The target is a CarD-like/TRCF RNAP-interacting domain-containing protein from a Bacillota bacterium, possibly just one domain of it: MSRFYYDNEMAMVYKIGPVVASEVKKKDQDIPTAILVYTDIKITNFRREKIRRTLSEVYPLPDYDLETAKKAFIDNVLSRFLGEAEPISEEKYAALEKRLEPVSK

The starting binder is a nanobody, numbered sequentially along its chain: QVQLQESGGGLVQAGGSLRLSCAASGSTISSGVTTWYRQAPGKQREWVATMNPDGFARYASSVEGRFTLSRDNAKNTVYLQMNSLKPEDTAVYYCNLIRGGIEYWGQGTQVTVSS

Predicted complex (target, then binder):
């Protein structure tokens, strides 16, 4: 999956951080009970605002393992957040991010 | 000790509204991931909605547009506003918090929607 996305309709560019999956446990227990998957997303919008979002989801054990939870997160959470945003190269991301800067009058 | 206390459940007519509360003690609720689940009799537990630490919320398709998450950091509480309730929303609703690699559960609150 690409690390950079562009939503032309909303004039937004996205930089996707690493997708991290880690086991969690109930208090007072040593055995994992779920997997937390998350990523940080940097958004630059048409107002030149830089917004950070954390997407996350919880996956129960034993139904998931680290790899299947990460895949489910990418396919069902991250992809839905990105919607119709198109994947772009790092070079195009850098160029588009600069074009979202205000034009002096 | 982290403890979660759900409240606000009850009996309501179809089309009605309820607001559930999940109050945390012993931990700051905005430092973790808060999730509402529900479980109807004889069914598996179902994900309803999740609020990230930054306040961003996601919803199951079955409740999107009808349910809204919000948070009051001063009261250390997450709310689930449930509008346009349907008999299918009848369940015990559970609050879950994941913080520092540990998940915590509330005891649940009953929501009953009559036709």
């Amino acid at each position: 999956m690409s690390r950079f996305y562009y939503d032309n309709e909303m004039a937004m560019v996205y930089k996707i951080g690493p997708v991290v999956a880690s086991e969690v446990k109930k208090k007072d227990q040593d055995i994992p009970t779920a997997i937390l998957v998350y990523t940080d997303i940097k958004i630059t919008n048409f107002r030149r605002e830089k917004i950070r979002r954390t997407l996350s989801e919880v996956y129960p054990l034993p139904d998931y393992d680290l790899e299947t939870a990460k895949k489910a997160f990418i396919d069902n959470v991250l992809s839905r957040f990105l919607g119709e945003a198109e994947p772009i190269s790092e070079e195009k991301y850098a160029a588009l991010e600069k074009r979202l800067e205000p034009v002096s009058k | 000790q982290v403890q979660l206390q759900e409240s606000g459940g009850g009996l309501v007519q179809a089309g009605g509204s309820l607001r559930l509360s999940c109050a945390a003690s012993g931990s700051t609720i905005s430092s973790g991931v808060t999730t509402w689940y529900r479980q109807a009799p004889g069914k598996q537990r179902e994900w309803v909605a999740t609020m990230n630490p930054d306040g961003f919320a996601r919803y199951a398709s079955s409740v999107e547009g009808r349910f809204t998450l919000s948070r009051d950091n001063a009261k250390n509480t997450v709310y689930l506003q449930m509008n346009s309730l349907k008999p299918e929303d009848t369940a015990v609703y559970y609050c879950n918090l994941i913080r520092g690699g540990i998940e915590y559960w509330g005891q649940g609150t009953q929501v009953t929607v009559s036709s």

The site on the target takes in strand residues Glu23 to Lys25, Thr33, Ala34, Leu36 and Arg52 to Val58, loop residues Lys26 and Lys27, and helix residues Val77, Arg80 and Phe81. The structures and effects we discuss are a model's predictions, plausible but never measured.

## Step 1: Ile98His

Each step edits the baseline, our best design so far. Initially that is the starting nanobody, which the model cannot place confidently, so its residues have no reliable contacts.

Ile98His puts a polar ring in CDR3. The variant scores below the baseline, and its placement is just as uncertain.

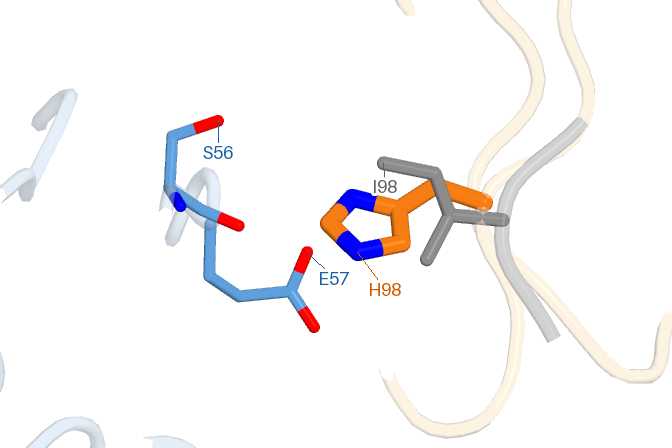
Ile98His near target Ser56 and Glu57, with the old binder overlaid on the new pose; old side chains are gray, new ones orange and target residues blue. Only one of the repeated predictions is pictured each time, with dashes for its possible hydrogen bonds; the description keeps to bonds found in a majority of the models.

## Step 2: Asn52Val/Glu103His

Asn52Val/Glu103His removes an amide from CDR2 and a negative charge from CDR3. The pair is predicted to impair binding. With no dependable pose, we cannot say which edit matters.

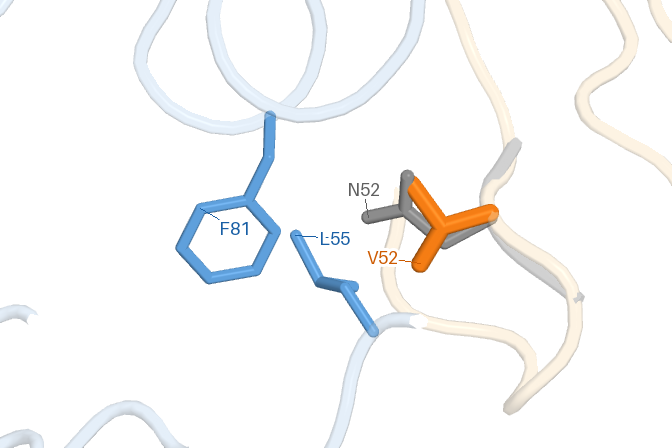
Asn52Val near target Leu55 and Phe81, with the old binder overlaid.

## Step 3: Gly55Pro

Gly55Pro replaces a flexible CDR2 residue with a rigid one. This design underperforms in silico. Proline may restrict the loop's turn, though there are no trustworthy contacts to check.

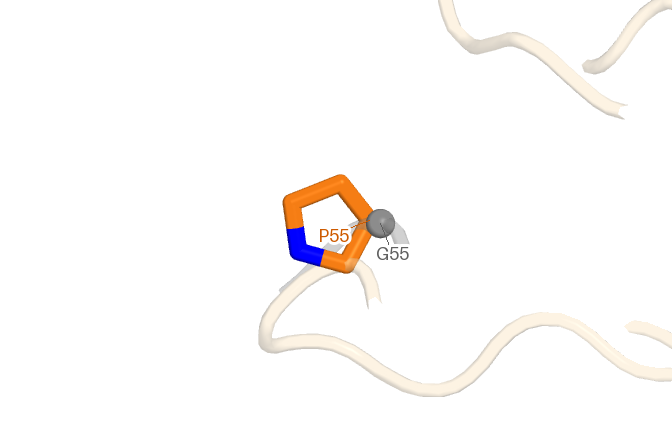
Gly55Pro, with no target residue close enough to draw.

## Step 4: Tyr104Gln

Tyr104Gln trades an aromatic ring in CDR3 for an amide. By the model, the variant is less likely to bind, and it remains without a settled position.

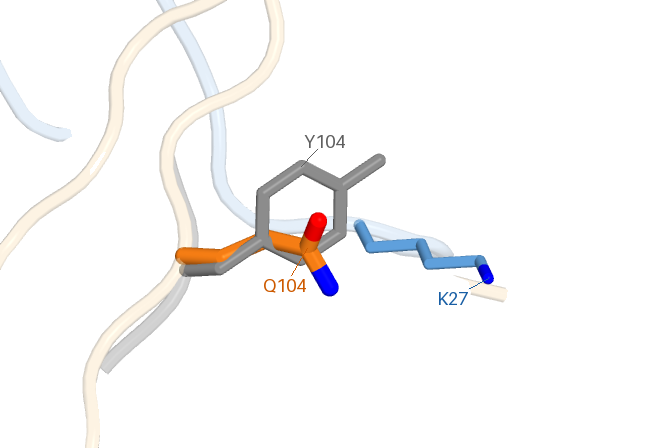
Tyr104Gln beside target Lys27.

## Step 5: Arg58His/Ile102Asp

Arg58His/Ile102Asp largely removes a positive charge from CDR2 and adds a negative one to CDR3. Predicted binding is weaker, and no clear interface emerges to explain why.

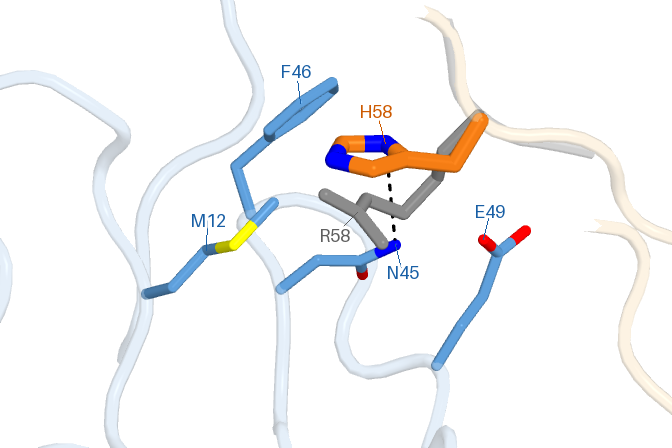
Arg58His near target Met12, Asn45, Phe46 and Glu49, with the old binder overlaid.

## Step 6: Gly101Met/Tyr104Phe

Within CDR3, Gly101Met/Tyr104Phe adds a long side chain and drops a hydroxyl. The more hydrophobic loop scores below the baseline, and the pose stays unresolved.

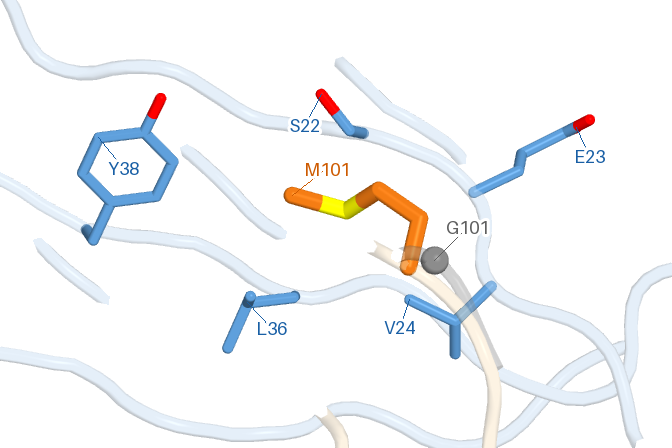
Gly101Met near target Ser22, Glu23, Val24, Leu36 and Tyr38.

## Step 7: Val33Ile/Ile98Met

Val33Ile/Ile98Met lengthens one side chain in CDR1 and another in CDR3, keeping both hydrophobic. Together they are predicted to impair binding, again without a credible docking position.

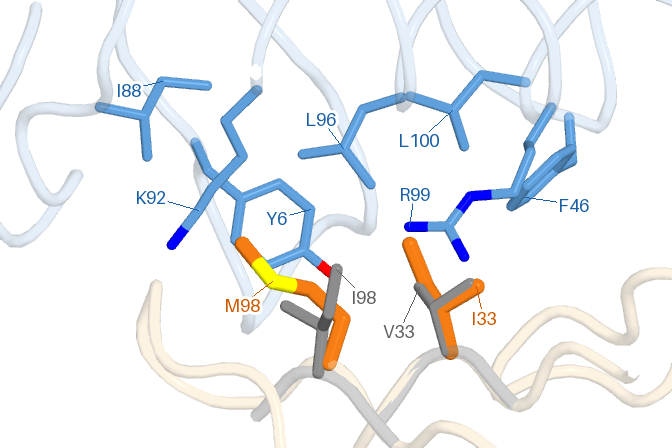
Val33Ile/Ile98Met near target Tyr6, Phe46, Ile88 and Leu96, with the old binder overlaid.

## Step 8: Arg58Pro/Glu103Asp

Arg58Pro/Glu103Asp puts proline in CDR2 and shortens an acidic side chain in CDR3. The combination underperforms in silico, for reasons its uncertain pose cannot reveal.

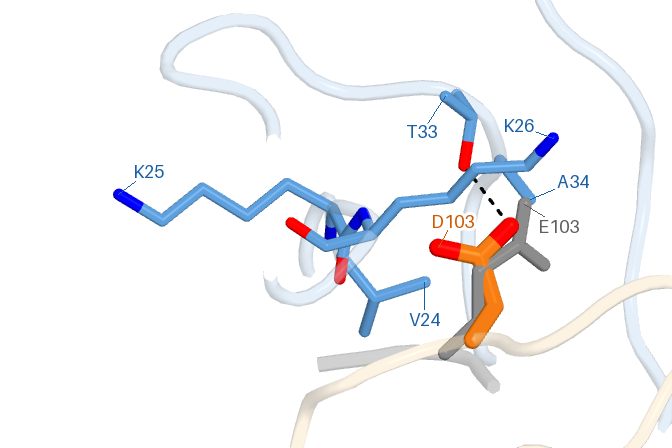
Glu103Asp among target Val24, Lys25, Lys26, Thr33 and Ala34.

## Step 9: Asn52Trp

Asn52Trp swaps a small polar CDR2 residue for a bulky aromatic. The model rates this variant less likely to bind and still cannot place it reliably.

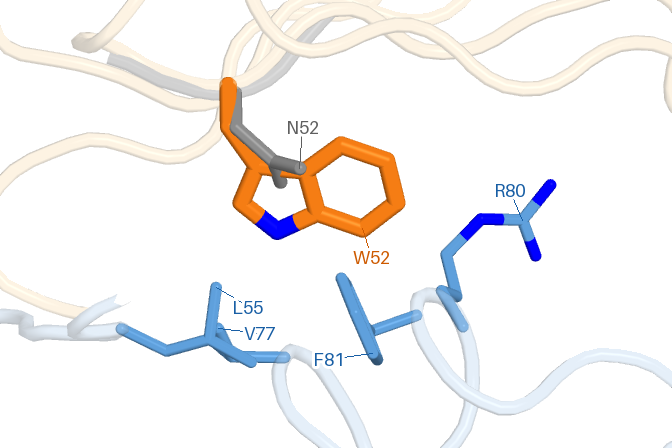
Asn52Trp near target Leu55, Val77, Arg80 and Phe81, with the old binder overlaid.

## Step 10: Arg58Phe

Arg58Phe exchanges a charge in CDR2 for a hydrophobic ring. It scores below the baseline, with no firm contacts to interpret. The starting design stays our baseline.

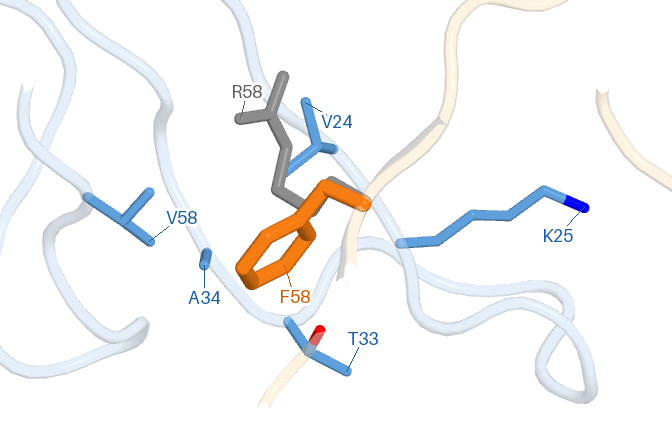
Arg58Phe near target Val24, Lys25, Thr33, Ala34 and Val58, with the old binder overlaid.

## Step 11: Ile98Val

Ile98Val trims a single carbon from a CDR3 residue with no established partner. The variant is predicted to bind far more tightly and becomes the baseline.

We now have a pose to read, in which binder Val98 rests against target Val24 and Val58. A compact hydrophobic side chain probably fits these valines while letting the neighboring backbones approach. That would also account for the results with the larger isoleucine, histidine and methionine, though methionine came with another edit.

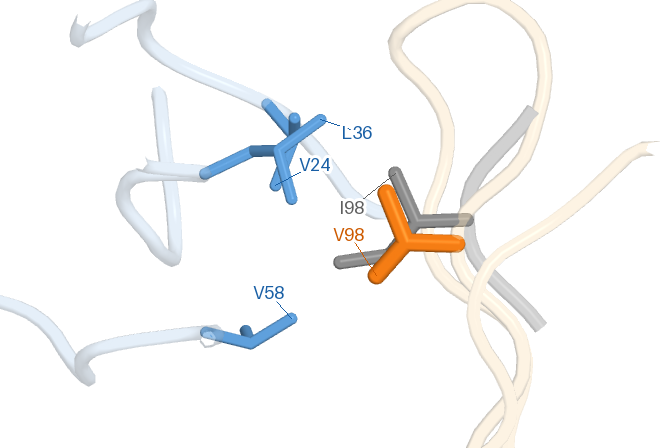
Ile98Val with target Val24, Leu36 and Val58.

## Step 12: Arg58Lys/Glu103Leu

Next is Arg58Lys/Glu103Leu. Binder Arg58 forms a salt bridge with target Glu57, hydrogen-bonds to the Ser56 backbone and leans on Val77. Binder Glu103 pairs backbone to backbone with target Lys25, touches Lys26 and hydrogen-bonds to Thr33.

The variant scores far below the baseline, and confidence in the pose is lost. Lysine keeps the charge but lacks arginine's spread of hydrogen-bond donors, while leucine's side chain cannot hydrogen-bond at all. Either change could be responsible.

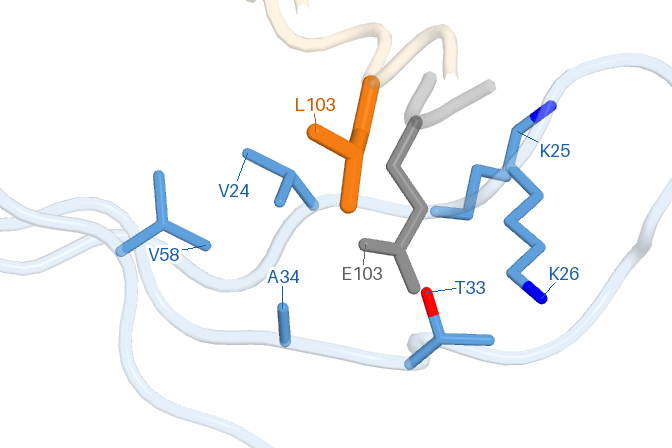
Glu103Leu among target Val24, Lys25, Lys26, Thr33, Ala34 and Val58.

## Step 13: Asn52Tyr/Phe56Thr

Asn52Tyr/Phe56Thr alters CDR2 twice. Binder Asn52 hydrogen-bonds to target Ser56 and to the backbone at Thr54 and Ser56, and lies against Thr54 and Leu55. Binder Phe56 covers target Arg53, Leu55 and Phe81.

Predicted binding is much weaker, with no reliable pose left. Tyrosine may be too large where asparagine meets the strand, and threonine too small to cover the hydrophobic patch. We cannot separate the two effects.

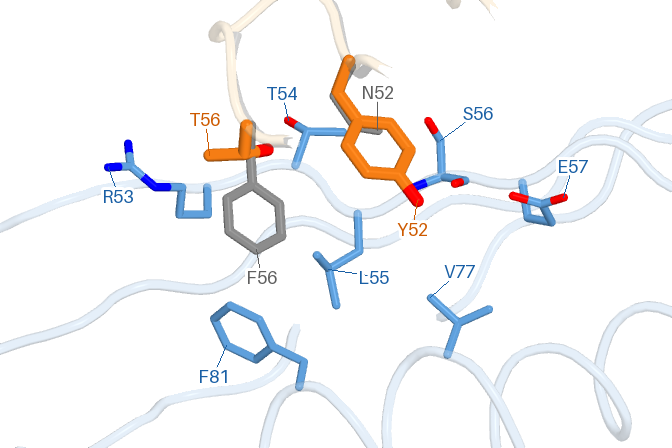
Asn52Tyr/Phe56Thr overlaid on the baseline pose, near target Arg53 to Glu57, Val77 and Phe81.

## Step 14: Asp54Tyr

Asp54Tyr changes a CDR2 residue that hydrogen-bonds to the backbone of target Thr54. By the model, this design is far less likely to bind, and it can no longer be placed with confidence.

A short carboxylate presumably suits a spot next to the target's backbone and its Arg52 and Arg53. Tyrosine gives up both that size and that charge.

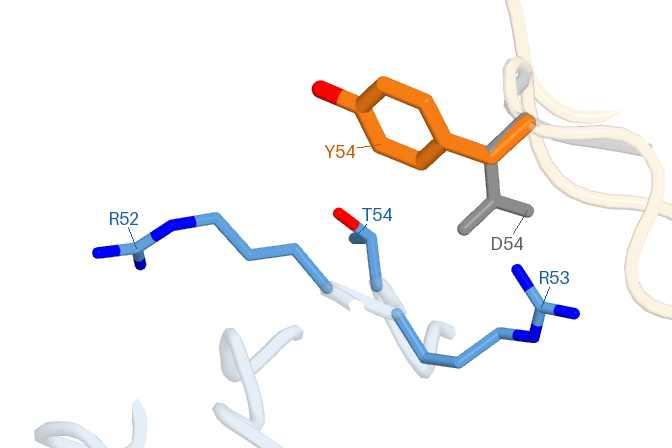
Asp54Tyr overlaid on the baseline pose, beside target Arg52, Arg53 and Thr54.

## Step 15: Gly101Trp/Ile102Lys

Gly101Trp/Ile102Lys takes us back to CDR3. Binder Gly101 shares a backbone hydrogen bond with target Lys25, and binder Ile102 sits against Lys25 and Lys27.

The pair underperforms badly in silico, leaving the pose undefined. Tryptophan could obstruct the backbone pairing, or the new lysine could be repelled by the target's run of lysines.

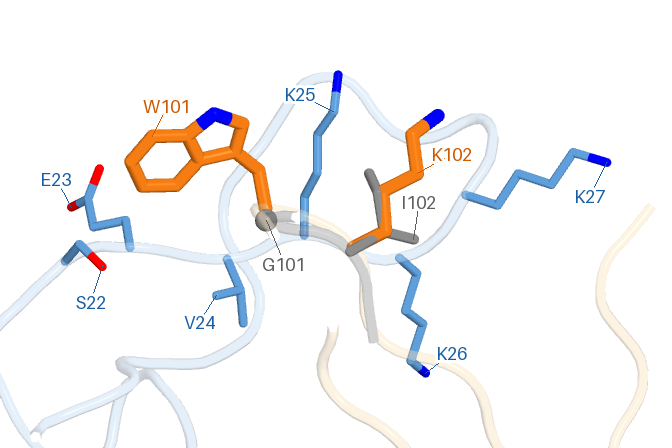
Gly101Trp/Ile102Lys overlaid on the baseline pose, along target Ser22 to Lys27.

## Step 16: Thr35Ile/Phe56Tyr

Now consider Thr35Ile/Phe56Tyr. Binder Thr35, in CDR1, has no consistent contact with the target, while Phe56 lies on target Arg53, Leu55 and Phe81. The pair is predicted to improve binding, and both edits join the baseline.

Binder Ile35 reaches target Val58, and Tyr56 keeps the same partners as phenylalanine. Elsewhere, binder Asp54 gains a salt bridge to target Arg53, Thr50 packs against target Glu57, and Glu103 against target Val24. Binder Trp47 leaves target Glu57, and binder Asn52 and Arg58 lose their hydrogen bonds to the target backbone at Thr54 and Ser56, respectively.

Extra hydrophobic cover on target Val58 is a plausible reason for the gain, but neither edit is tested alone.

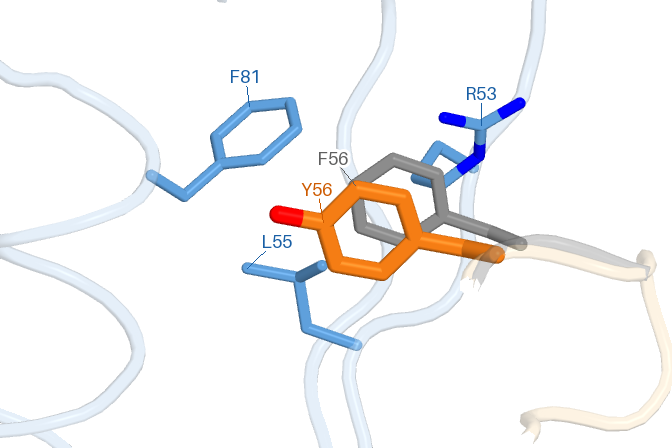
Phe56Tyr with target Arg53, Leu55 and Phe81.

## Step 17: Thr50Asn/Val98Lys

Thr50Asn/Val98Lys involves CDR2 and CDR3. Binder Thr50 touches and hydrogen-bonds to target Glu57, and binder Val98 contacts target Val24 and Val58.

This variant is predicted to bind far more weakly, and no convincing pose survives. A long, charged lysine probably fits poorly against the valines, in keeping with the other large residues tried there. Asparagine may also disturb the bond to target Glu57.

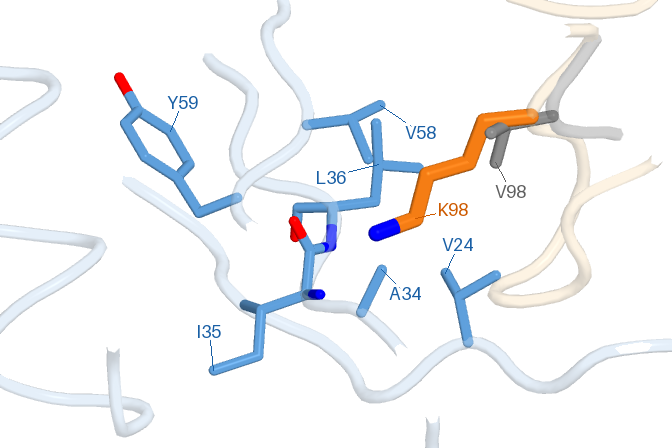
Val98Lys overlaid on the baseline pose, near target Val24, Ala34, Leu36 and Val58.

## The resulting design

The best design carries Thr35Ile/Phe56Tyr/Ile98Val and scores far above the start, with a moderately confident predicted interface: QVQLQESGGGLVQAGGSLRLSCAASGSTISSGVTIWYRQAPGKQREWVATMNPDGYARYASSVEGRFTLSRDNAKNTVYLQMNSLKPEDTAVYYCNLVRGGIEYWGQGTQVTVSS

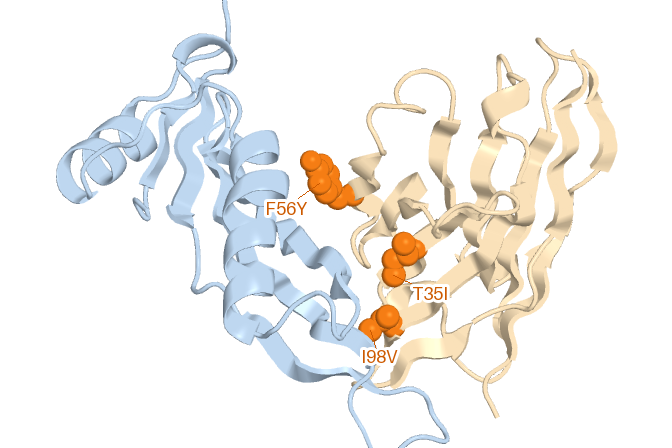
The whole final complex, with the target pale blue, the binder pale orange and side chains that differ from the start as orange spheres.

So what does this target want? The predictions favor hydrophobic cover over its Val24 and Val58. Valine at binder position 98 has the clearest support, and isoleucine at 35 adds to that patch. An aromatic ring at binder 56 suits target Arg53, Leu55 and Phe81.

Along the target's Arg53 to Glu57 strand, the model favors small polar residues at binder Thr50, Asn52 and Asp54. Salt bridges link binder Asp54 to target Arg53, Arg58 to target Glu57, and framework Glu64, never edited, to target Arg80. In CDR3, Gly101 and Glu103 pair with the backbone of target Lys25, while Ile102 and Tyr104 rest on target Lys27.

The predictions argue against anything larger than valine at binder 98 and against bulky rings at 52 or 54. More tentatively, since these edits come in pairs, they discourage losing the ring at 56, adding bulk at 101, placing a charge at 102, or replacing Arg58 or Glu103 even with a close relative.